# An antibody Fv interface with a DUF4351 domain-containing protein

Target, a DUF4351 domain-containing protein from Actinomycetes: MNADVLKNFEPQSNFAKTHLSKGRVAGEADALLRVLAARRIVVPDDVRGRIEGCEDLEQLGRWIDRAATAESMDDLFV

Starting Fv: VH: EVQLLESGGGLVQPGGSLRLSCAASGFTFSKKSMSWVRQAPGKGLEWVSAILRRGSYTYYADSVKGRFTISRDNSKNTLYLQMNSLRAEDTAVYYCAKELESYSAMDFWGQGTLVTVSS VL: DIQMTQSPSSLSASVGDRVTITCRASQSIRNYLNWYQQKPGKAPKLLIYAASKLESGVPSRFSGSGSGTDFTLTISSLQPEDFATYYCQQFRLYPITFGQGTKVEIK

Structure prediction before any mutation:
Amino acid sequence: MNADVLKNFEPQSNFAKTHLSKGRVAGEADALLRVLAARRIVVPDDVRGRIEGCEDLEQLGRWIDRAATAESMDDLFV
Amino acid sequence: EVQLLESGGGLVQPGGSLRLSCAASGFTFSKKSMSWVRQAPGKGLEWVSAILRRGSYTYYADSVKGRFTISRDNSKNTLYLQMNSLRAEDTAVYYCAKELESYSAMDFWGQGTLVTVSS
Amino acid sequence: DIQMTQSPSSLSASVGDRVTITCRASQSIRNYLNWYQQKPGKAPKLLIYAASKLESGVPSRFSGSGSGTDFTLTISSLQPEDFATYYCQQFRLYPITFGQGTKVEIK
């Protein structure tokens, strides 16, 4: 596969890459909070801050997976 | 020092509406979840509603769902409770409360404002 | 919803007595339980959070214990200023729920 073709699928500037990353992180944090709300789990403010401040997409994904079956807040942090 | 001052209580007829306000100071309001808790005369505490720090998530007791709306204005450090379709059983002192950073404990409470729903 | 049941509903005790109030949850709330004190005509005051953690400024004669469904608030040596109603409150799931209260009267 040609390196020029790969450039066509990626953001063309550091500004654009940074904003796409921030959008994905914010979207995954919001998805996690939505799952917790749907399950009626109480989320204390310090835990909420930890979720909203997380910039690690893999960590957010792991938390989302755990939230699907969590019975309480502690189940996110096994 | 943390201060929470409720206002807007009063006498209202069944089916009426009332809007409660809670003016907050002495802490970073925009970083704290807030609750309304009520207490009917001579009765125990009943949680009414909570709103999370950014305002995107709200929760209600079943007894008020569809009739009451919690909201906040972080630029004014103010929490609100819009109460519609009021009933006699809504008669109570209404407290606003600030949640502790951890464990969602209500570590500061206002003085309360009385709502009386009577014909 | 998680129901919280306190026992007893009221009690009378003498200054210096050890007082025990219990709270039972209808399902496990792990340690997601808070205790409040309310004196007549006043707003409630947080005493204990997370089942056993003492809030700042609360006298050490107050202690909390328990986990799961059964919890206890203990006053090791009752003082005249401890005349009040005490409430437990769970914070595992919405809706937030309180126990019905325990009124402590000084003889």
């Amino acid at each position: 596969m040609n390196a020029d073709v790969l450039k066509n699928f990626e953001p063309q500037s550091n500004f654009a890459k940074t904003h796409l990353s921030k959008g994905r992180v914010a979207g995954e944090a919001d998805a996690l909070l939505r799952v917790l709300a749907a399950r009626r789990i109480v989320v204390p403010d310090d835990v909420r801050g930890r979720i909203e401040g997380c910039e690690d997409l893999e960590q957010l994904g792991r938390w989302i997976d755990r939230a699907a079956t969590a019975e309480s807040m502690d189940d996110l942090f096994v | 020092e943390v201060q929470l001052l409720e206002s807007g209580g009063g006498l209202v007829q069944p089916g009426g509406s009332l809007r409660l306000s809670c003016a907050a100071s002495g802490f970073t309001f925009s970083k704290k979840s807030m609750s309304w808790v009520r207490q009917a005369p001579g009765k125990g505490l009943e949680w009414v509603s909570a709103i999370l720090r950014r305002g995107s998530y709200t929760y209600y007791a079943d007894s008020v769902k569809g009739r009451f709306t919690i909201s906040r204005d972080n630029s004014k450090n103010t929490l609100y409770l819009q109460m519609n379709s009021l009933r006699a059983e809504d008669t109570a002192v209404y407290y606003c409360a600030k949640e502790l950073e951890s464990y969602s404990a209500m570590d500061f409470w206002g003085q309360g404002t009385l709502v009386t729903v009577s014909s | 919803d998680i129901q919280m049941t306190q026992s007893p509903s009221s009690l009378s005790a003498s200054v210096g007595d050890r007082v025990t109030i219990t709270c039972r949850a209808s399902q496990s709330i792990r340690n997601y339980l808070n205790w409040y004190q309310q004196k007549p005509g006043k707003a409630p005051k947080l005493l204990i959070y997370a089942a056993s953690k003492l809030e700042s400024g609360v006298p050490s004669r107050f202690s909390g214990s328990g986990s799961g469904t059964d919890f206890t608030l203990t006053i090791s040596s009752l003082q005249p200023e401890d005349f009040a109603t005490y409430y437990c409150q769970q914070f595992r799931l919405y809706p937030i729920t309180f126990g019905q209260g325990t009124k402590v009267e000084i003889k």

The site centres on a target loop, Arg40 to Pro44, and its flanking helices, with an acidic patch at Glu71 to Asp75. The heavy chain (VH) meets the helices, while the light chain (VL) lies against the loop and the patch. Antibody residues carry a VH or VL label, unlabelled residues belong to the target, and numbering is sequential along each chain.

All structures and outcomes here are computational predictions, untested by experiment. Each step is compared with the reference, the best design up to that point.

## The central loop and its flanks

Step 1 introduces VL p.Phe91Ile in CDR-L3, and the variant outperforms the starting design in silico, becoming the reference. Both side chains only graze Val42. Elsewhere, VL Arg30 gains packing against Ser72, and VH Tyr57 loses its hydrogen bond to the Arg34 backbone. The smaller side chain may let the loop settle differently, but the contacts do not explain the gain.

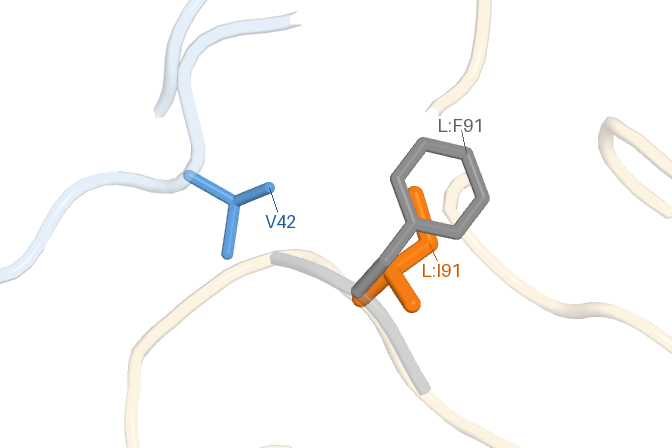
VL p.Phe91Ile beside Val42, with the old side chain in gray, the new one in orange and the target residue in blue. In every panel, a dashed line is a polar contact in that particular model; some don't hold up in repeat predictions, and the text doesn't count them.

Step 2 combines VH p.Ser33Lys, VH p.Ser102His and VL p.Leu93Asp, and ranks far lower. In the reference, VH Ser33 hydrogen-bonds to Asp45, VH Ser102 does so to Asp46, and VL Leu93 rests against Ile41. The variant cannot be placed reliably on the target. Lysine may be too long for its site, and aspartate is a poor partner for hydrophobic Ile41, but the effects cannot be separated.

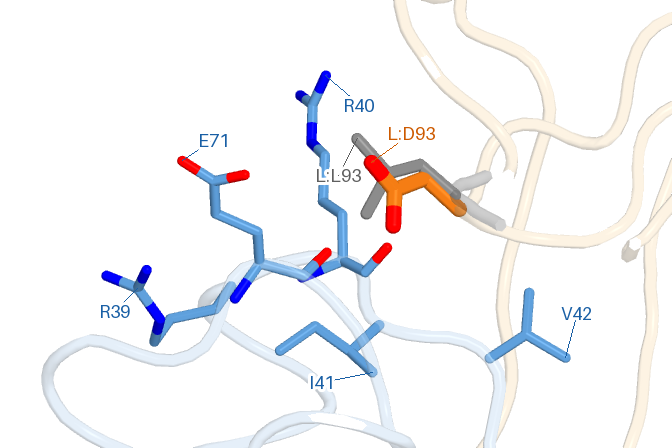
VL p.Leu93Asp with target Arg39, Arg40, Ile41, Val42 and Glu71.

In step 3, VH p.Glu101Ser and VL p.Tyr32His together come out ahead in the prediction, and both are carried forward. VH Ser101, in CDR-H3, keeps the backbone hydrogen bonds to Asp45 and Asp46 without pressing a carboxylate against these acidic residues, which plausibly relieves repulsion. VL His32, in CDR-L1, still hydrogen-bonds to Asp74, but gives up the tyrosine's bond to that residue's backbone and its packing against Ser72 and Asp74. The VH Ser102 bond to Asp46 and a VL Arg30 salt bridge to Asp74 also disappear. Neither edit can be credited alone.

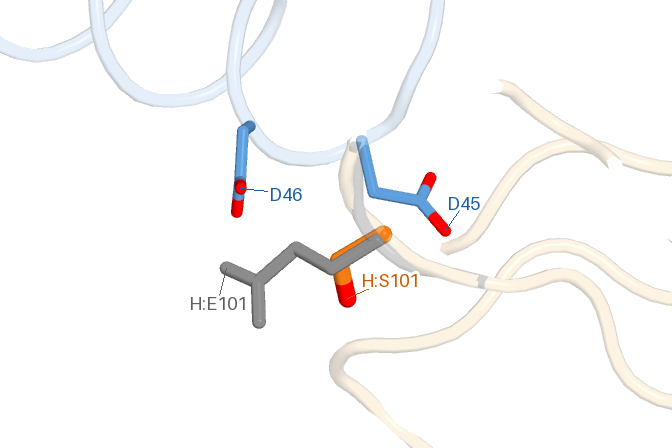
VH p.Glu101Ser next to target Asp45 and Asp46.

Step 4, comprising VH p.Ser33Ala, VH p.Tyr57Asp and VH p.Ser102Trp, is predicted to weaken binding greatly. VH Ala33 retains the backbone bond to Asp45 but has no hydroxyl to offer it. VH Tyr57 covers Leu33, Arg34 and Ala37, whereas its replacement forms a salt bridge with Arg48 instead. VH Trp102 adds packing against Asp46 and Val47. The new contacts apparently fail to compensate for an uncovered helix face, the missing hydroxyl, or both.

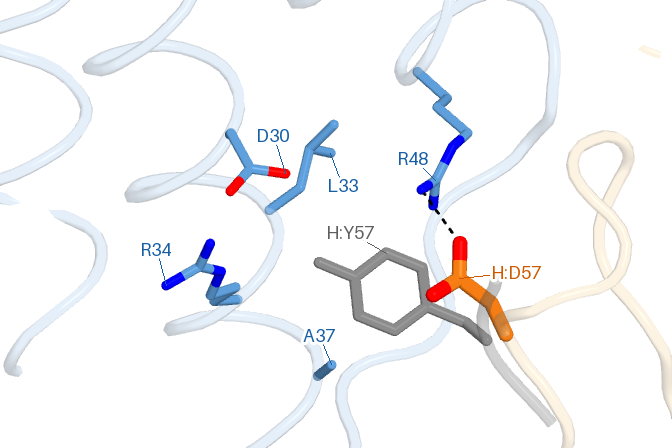
VH p.Tyr57Asp among target Asp30, Leu33, Arg34, Ala37 and Arg48.

Step 5 pairs VH p.Lys32Tyr with VH p.Ser33Arg in CDR-H1 and underperforms severely in silico. VH Lys32 makes only marginal contact with Asp45, while VH Ser33 bonds to it through both backbone and side chain. No dependable binding geometry emerges for the variant. Although arginine complements the charge of Asp45, its bulk may not fit where serine sits.

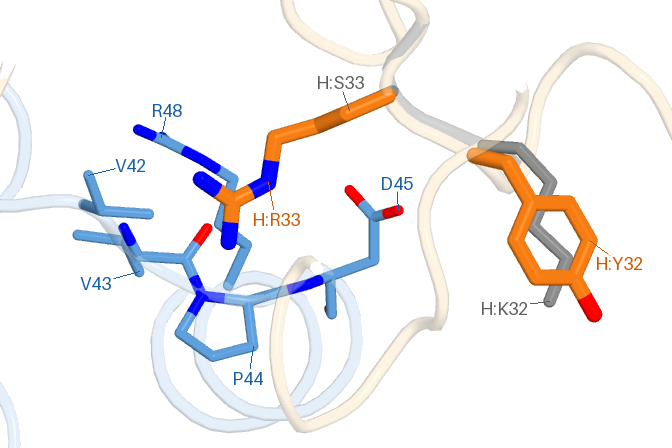
VH p.Ser33Arg and VH p.Lys32Tyr, laid onto the earlier design's pose, with target Val42, Val43, Pro44, Asp45 and Arg48.

## The acidic surfaces and the helix face

Step 6 brings in VH p.Glu99Leu, VH p.Tyr103His and VL p.Arg92Leu, which are predicted to be tolerated, leaving the reference unchanged. VH Leu99 removes a negative charge near Asp45, and VH His103 remains as peripheral to Pro44 as the tyrosine. VL Leu92 preserves the backbone pairing with Val42 and the packing against Ser72, but loses contact with Glu71. VH Tyr57 also releases Arg34. Gains and losses may cancel, or each may be small.

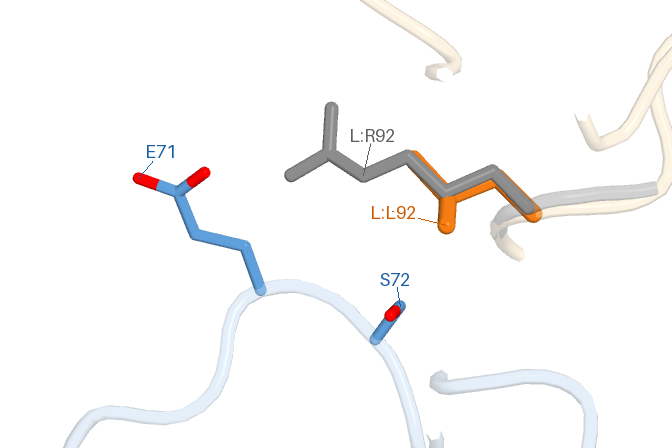
VL p.Arg92Leu beside target Glu71 and Ser72.

In step 7, VH p.Leu52Ile, VH p.Tyr57Phe and VL p.Arg92Lys are predicted to strengthen binding, and all three enter the reference. In CDR-H2, VH Ile52 lies against Arg48 just as leucine does, and VH Phe57 still covers Leu33, Arg34 and Ala37, without the hydrogen bond to the Arg34 backbone. VL Lys92 keeps the Val42 backbone pairing and the packing against Glu71 and Ser72, but drops the bond to the Glu71 backbone. The lost bonds thus seem dispensable. These conservative replacements may fit better, although the contacts do not reveal which one helps.

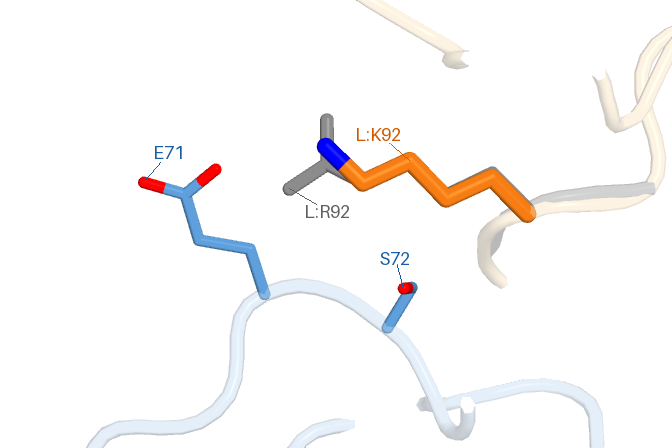
VL p.Arg92Lys beside target Glu71 and Ser72.

Step 8, VH p.Glu99His, ranks level with the reference and is not retained. The CDR-H3 glutamate lies near the similarly charged Asp45, whereas histidine has no persistent target contact. Since removing this charge brings no clear benefit, the repulsion is probably mild.

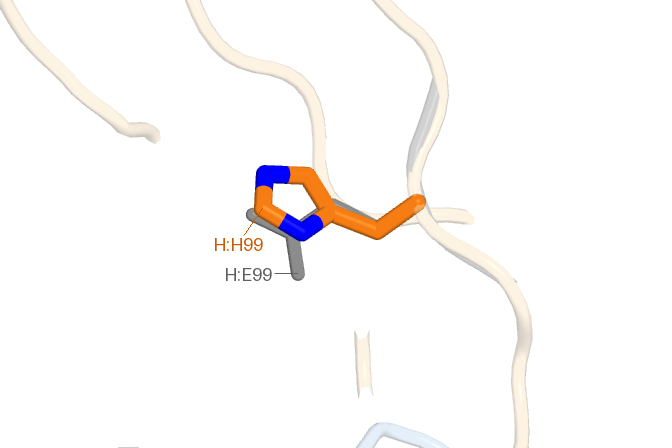
VH p.Glu99His, with no target residue close enough to be drawn.

Step 9 makes VL p.Asn31Lys in CDR-L1, an edit predicted to be neutral, so the reference stands. Neither side chain engages the target consistently, suggesting that added positive charge achieves little without a partner in reach. VH Tyr59 loses its packing against Ala37 at no evident cost.

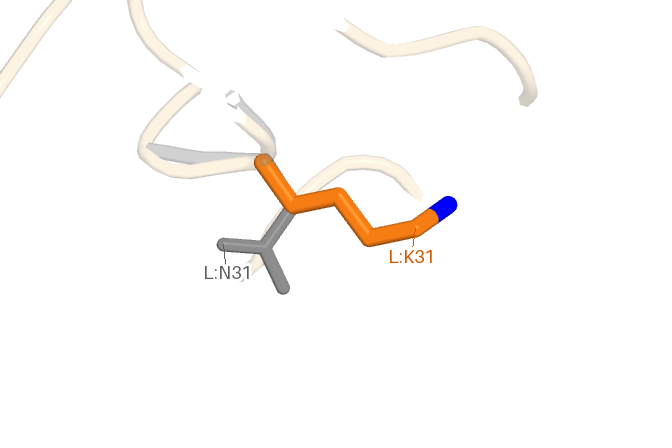
VL p.Asn31Lys, with no target residue near enough to appear.

Step 10 joins VH p.Ser33Tyr, VH p.Arg53Tyr and VH p.Phe57Ile, and comes out far behind in the prediction. VH Tyr33 reaches Arg48 and the Val43 backbone but forfeits the side-chain bond to Asp45. VH Tyr53 exchanges a salt bridge with Glu52 for a hydrogen bond and packing against Arg48 and Glu52. VH Ile57 keeps only Ala37 of the helix face. Elsewhere, VH Ser102 regains its bond to Asp46, and VL Tyr94 loses a backbone bond to Arg40. Crowding, lost charge pairing and reduced coverage could all contribute.

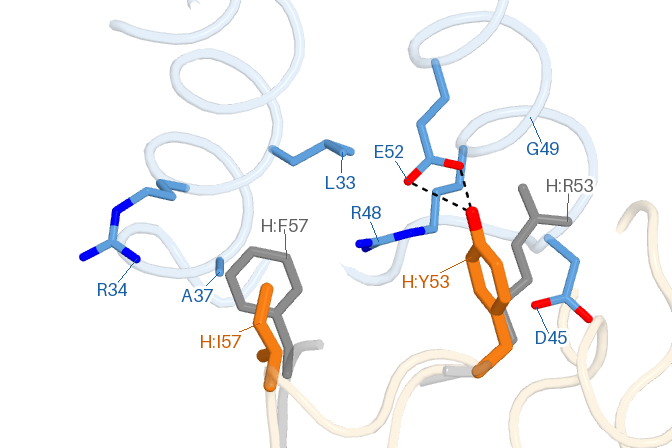
VH p.Phe57Ile and VH p.Arg53Tyr with target Leu33, Arg34, Ala37, Asp45, Arg48, Gly49 and Glu52.

## The light-chain loops

Step 11, VL p.Glu55Gln in CDR-L2, performs much like the reference in silico and is not adopted. Neither residue has a lasting target contact, which probably makes the charge here unimportant. A new hydrogen bond from VH Arg53 to the Asp45 backbone brings no apparent advantage.

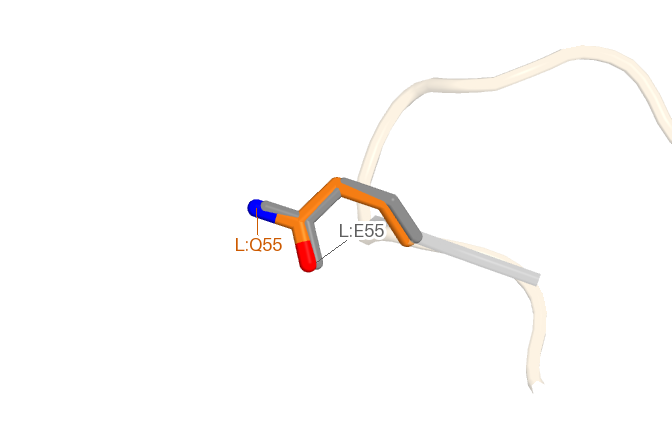
VL p.Glu55Gln, with no target residue within drawing range.

Step 12, VL p.Tyr94Asp in CDR-L3, is predicted to be highly damaging. The tyrosine lies along Arg40, Ile41 and Val42 while its backbone hydrogen-bonds to Arg40. With aspartate, the arrangement of the complex becomes uncertain. A carboxylate could in principle pair with Arg40, but this partly hydrophobic stretch seems to need the broad surface of the ring.

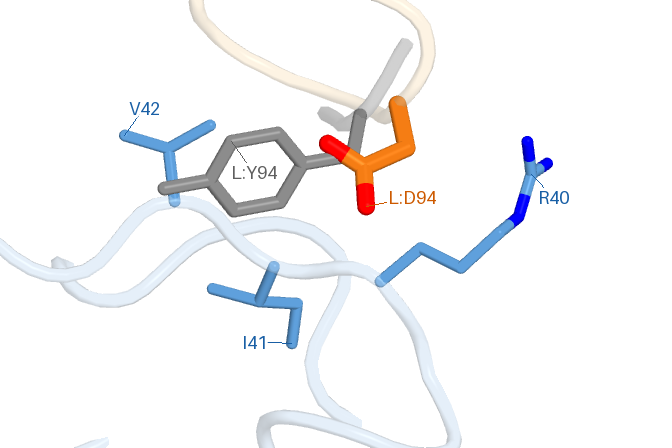
VL p.Tyr94Asp, laid onto the earlier design's pose, with target Arg40, Ile41 and Val42.

In step 13, the adjacent edit VL p.Pro95Leu ranks far lower than the reference. The proline only brushes Arg40, yet its replacement leaves no trustworthy pose, so direct contact hardly explains the result. Proline restricts backbone geometry, and it may hold CDR-L3 in the shape that presents VL Tyr94 to the target.

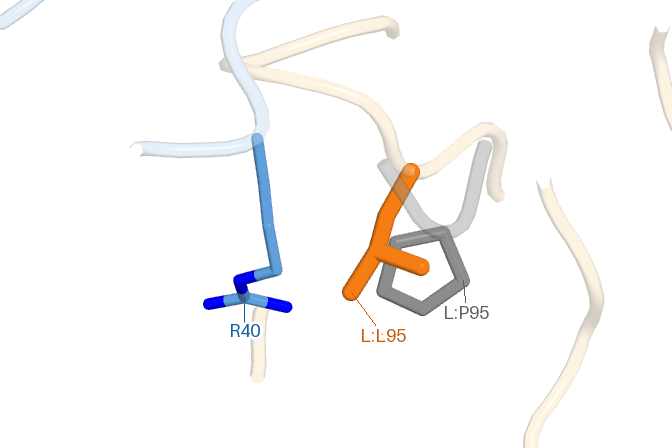
VL p.Pro95Leu, laid onto the earlier design's pose, near target Arg40.

Step 14 introduces VL p.His32Gln and underperforms in silico. The histidine's hydrogen bond to Asp74 is lost, glutamine merely skims Ser72, and VL Arg30 loses a salt bridge with Glu71. Both tyrosine and histidine reach Asp74 from this position, so a rigid ring may place a donor better than a flexible amide does.

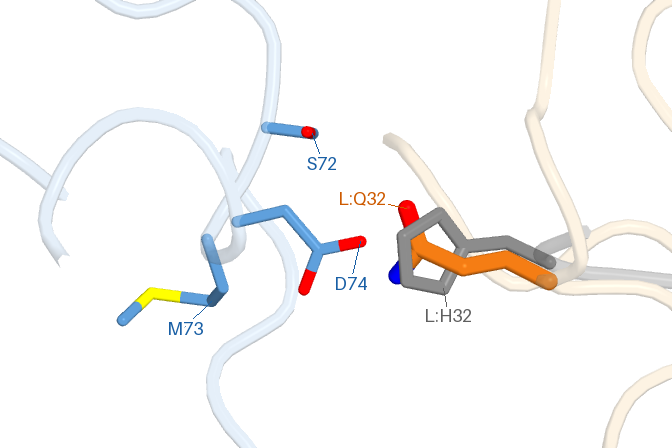
VL p.His32Gln with target Ser72, Met73 and Asp74.

## The heavy-chain loops around Asp45

Step 15 combines VH p.Lys32His, VH p.Glu99His and VL p.Asn31Lys, and comes out about even in the prediction, so the reference is kept. VH His32, like lysine, sits at the fringe of Asp45, and the other two new residues again find no stable partner. VH Arg53 gains a bond to the Asp45 backbone and VL Ile91 closes against Val42, without evident benefit. The edited positions appear peripheral.

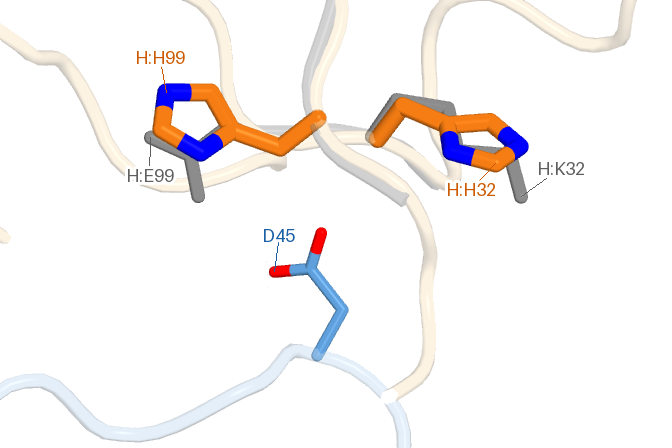
VH p.Lys32His and VH p.Glu99His near target Asp45.

In step 16, VH p.Ser33Met, VH p.Arg53Ala and VH p.Ser104Glu are predicted to weaken binding sharply. VH Met33 keeps only the backbone bond to Asp45, and VH Ala53 abandons the Glu52 salt bridge. VH Glu104 packs more closely than serine against Val42, Val43 and Pro44, but sets a charge beside nonpolar side chains. Any of these could be responsible, and a restored bond from VH Ser102 to Asp46 does not rescue the variant.

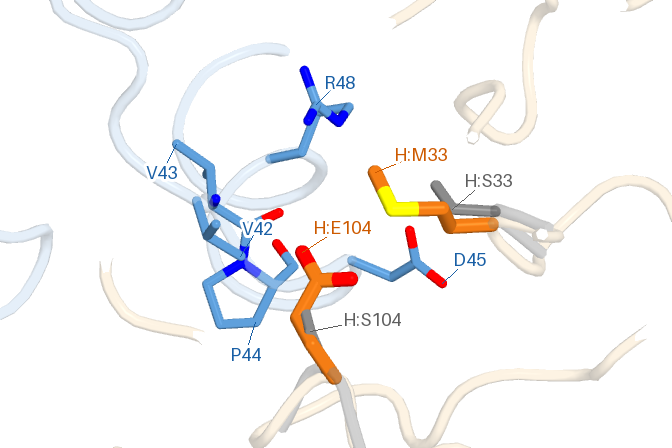
VH p.Ser104Glu and VH p.Ser33Met with target Val42, Val43, Pro44, Asp45 and Arg48.

Step 17 makes VH p.Lys32Tyr, VH p.Ser102Tyr and VH p.Ser104Phe, which are predicted to be tolerated but do not displace the reference. VH Tyr32 stays marginal to Asp45, as does VH Tyr102 to Pro44 and Asp46, while VH Phe104 settles against Val42. Hydrogen bonds appear from VH Arg53 to the Asp45 backbone and from VH Ser101 to Asp46. These positions seem to have room for rings, which points to VH p.Ser33Arg as the likelier cause of the decline in step 5.

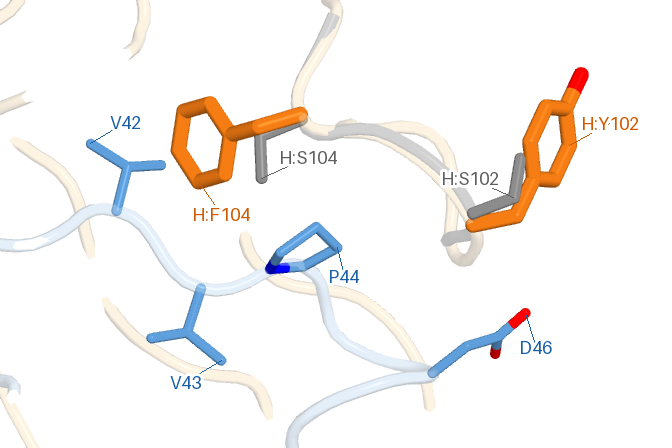
VH p.Ser104Phe and VH p.Ser102Tyr with target Val42, Val43, Pro44 and Asp46.

## The interface as a whole

The best design is that of step 7, which ranks far higher than the start and has a confidently predicted interface. It carries p.Leu52Ile, p.Tyr57Phe and p.Glu101Ser in VH, and p.Tyr32His, p.Phe91Ile and p.Arg92Lys in VL.

Final Fv: VH: EVQLLESGGGLVQPGGSLRLSCAASGFTFSKKSMSWVRQAPGKGLEWVSAIIRRGSFTYYADSVKGRFTISRDNSKNTLYLQMNSLRAEDTAVYYCAKELSSYSAMDFWGQGTLVTVSS VL: DIQMTQSPSSLSASVGDRVTITCRASQSIRNHLNWYQQKPGKAPKLLIYAASKLESGVPSRFSGSGSGTDFTLTISSLQPEDFATYYCQQIKLYPITFGQGTKVEIK

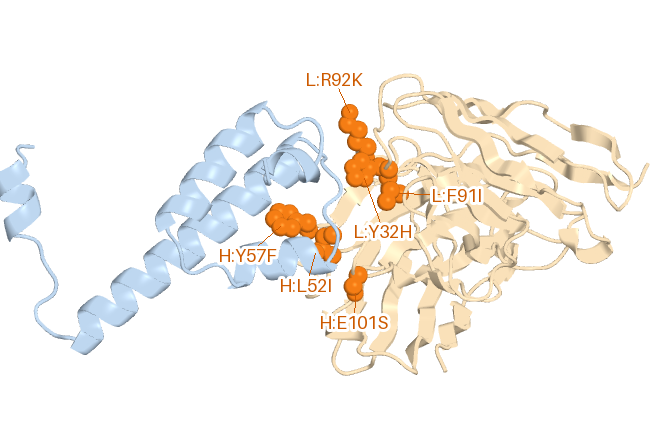
The whole final complex, with the target in pale blue, the binder in pale orange and side chains that differ from the start as orange spheres.

The predictions favor a binder that follows the target's backbone, pairing VL Tyr94 with Arg40, VL Lys92 with Val42, and VH Ser101 with Asp45 and Asp46. In the light chain, they favor the ring of VL Tyr94 followed by VL Pro95, isoleucine over phenylalanine at VL position 91, and a ring-borne hydrogen-bond donor at VL position 32 for Asp74.

Other preferences rest on combined edits and are less certain. They include a small hydroxyl side chain at VH position 33, since every variant replacing that serine falls far behind, and a small neutral one at VH position 101. An aromatic at VH position 57 suits the Leu33, Arg34 and Ala37 face, while aliphatic residues at VH position 52 and VL position 93 meet Arg48 and Ile41. VH Arg53 pairs with Glu52, as does the unedited VH Arg54.

The predictions argue against acidic side chains facing the hydrophobic loop or helix face, bulk at VH position 33, and loss of the CDR-L3 proline. Peripheral charge changes offer little, and additional contacts do not by themselves improve a design.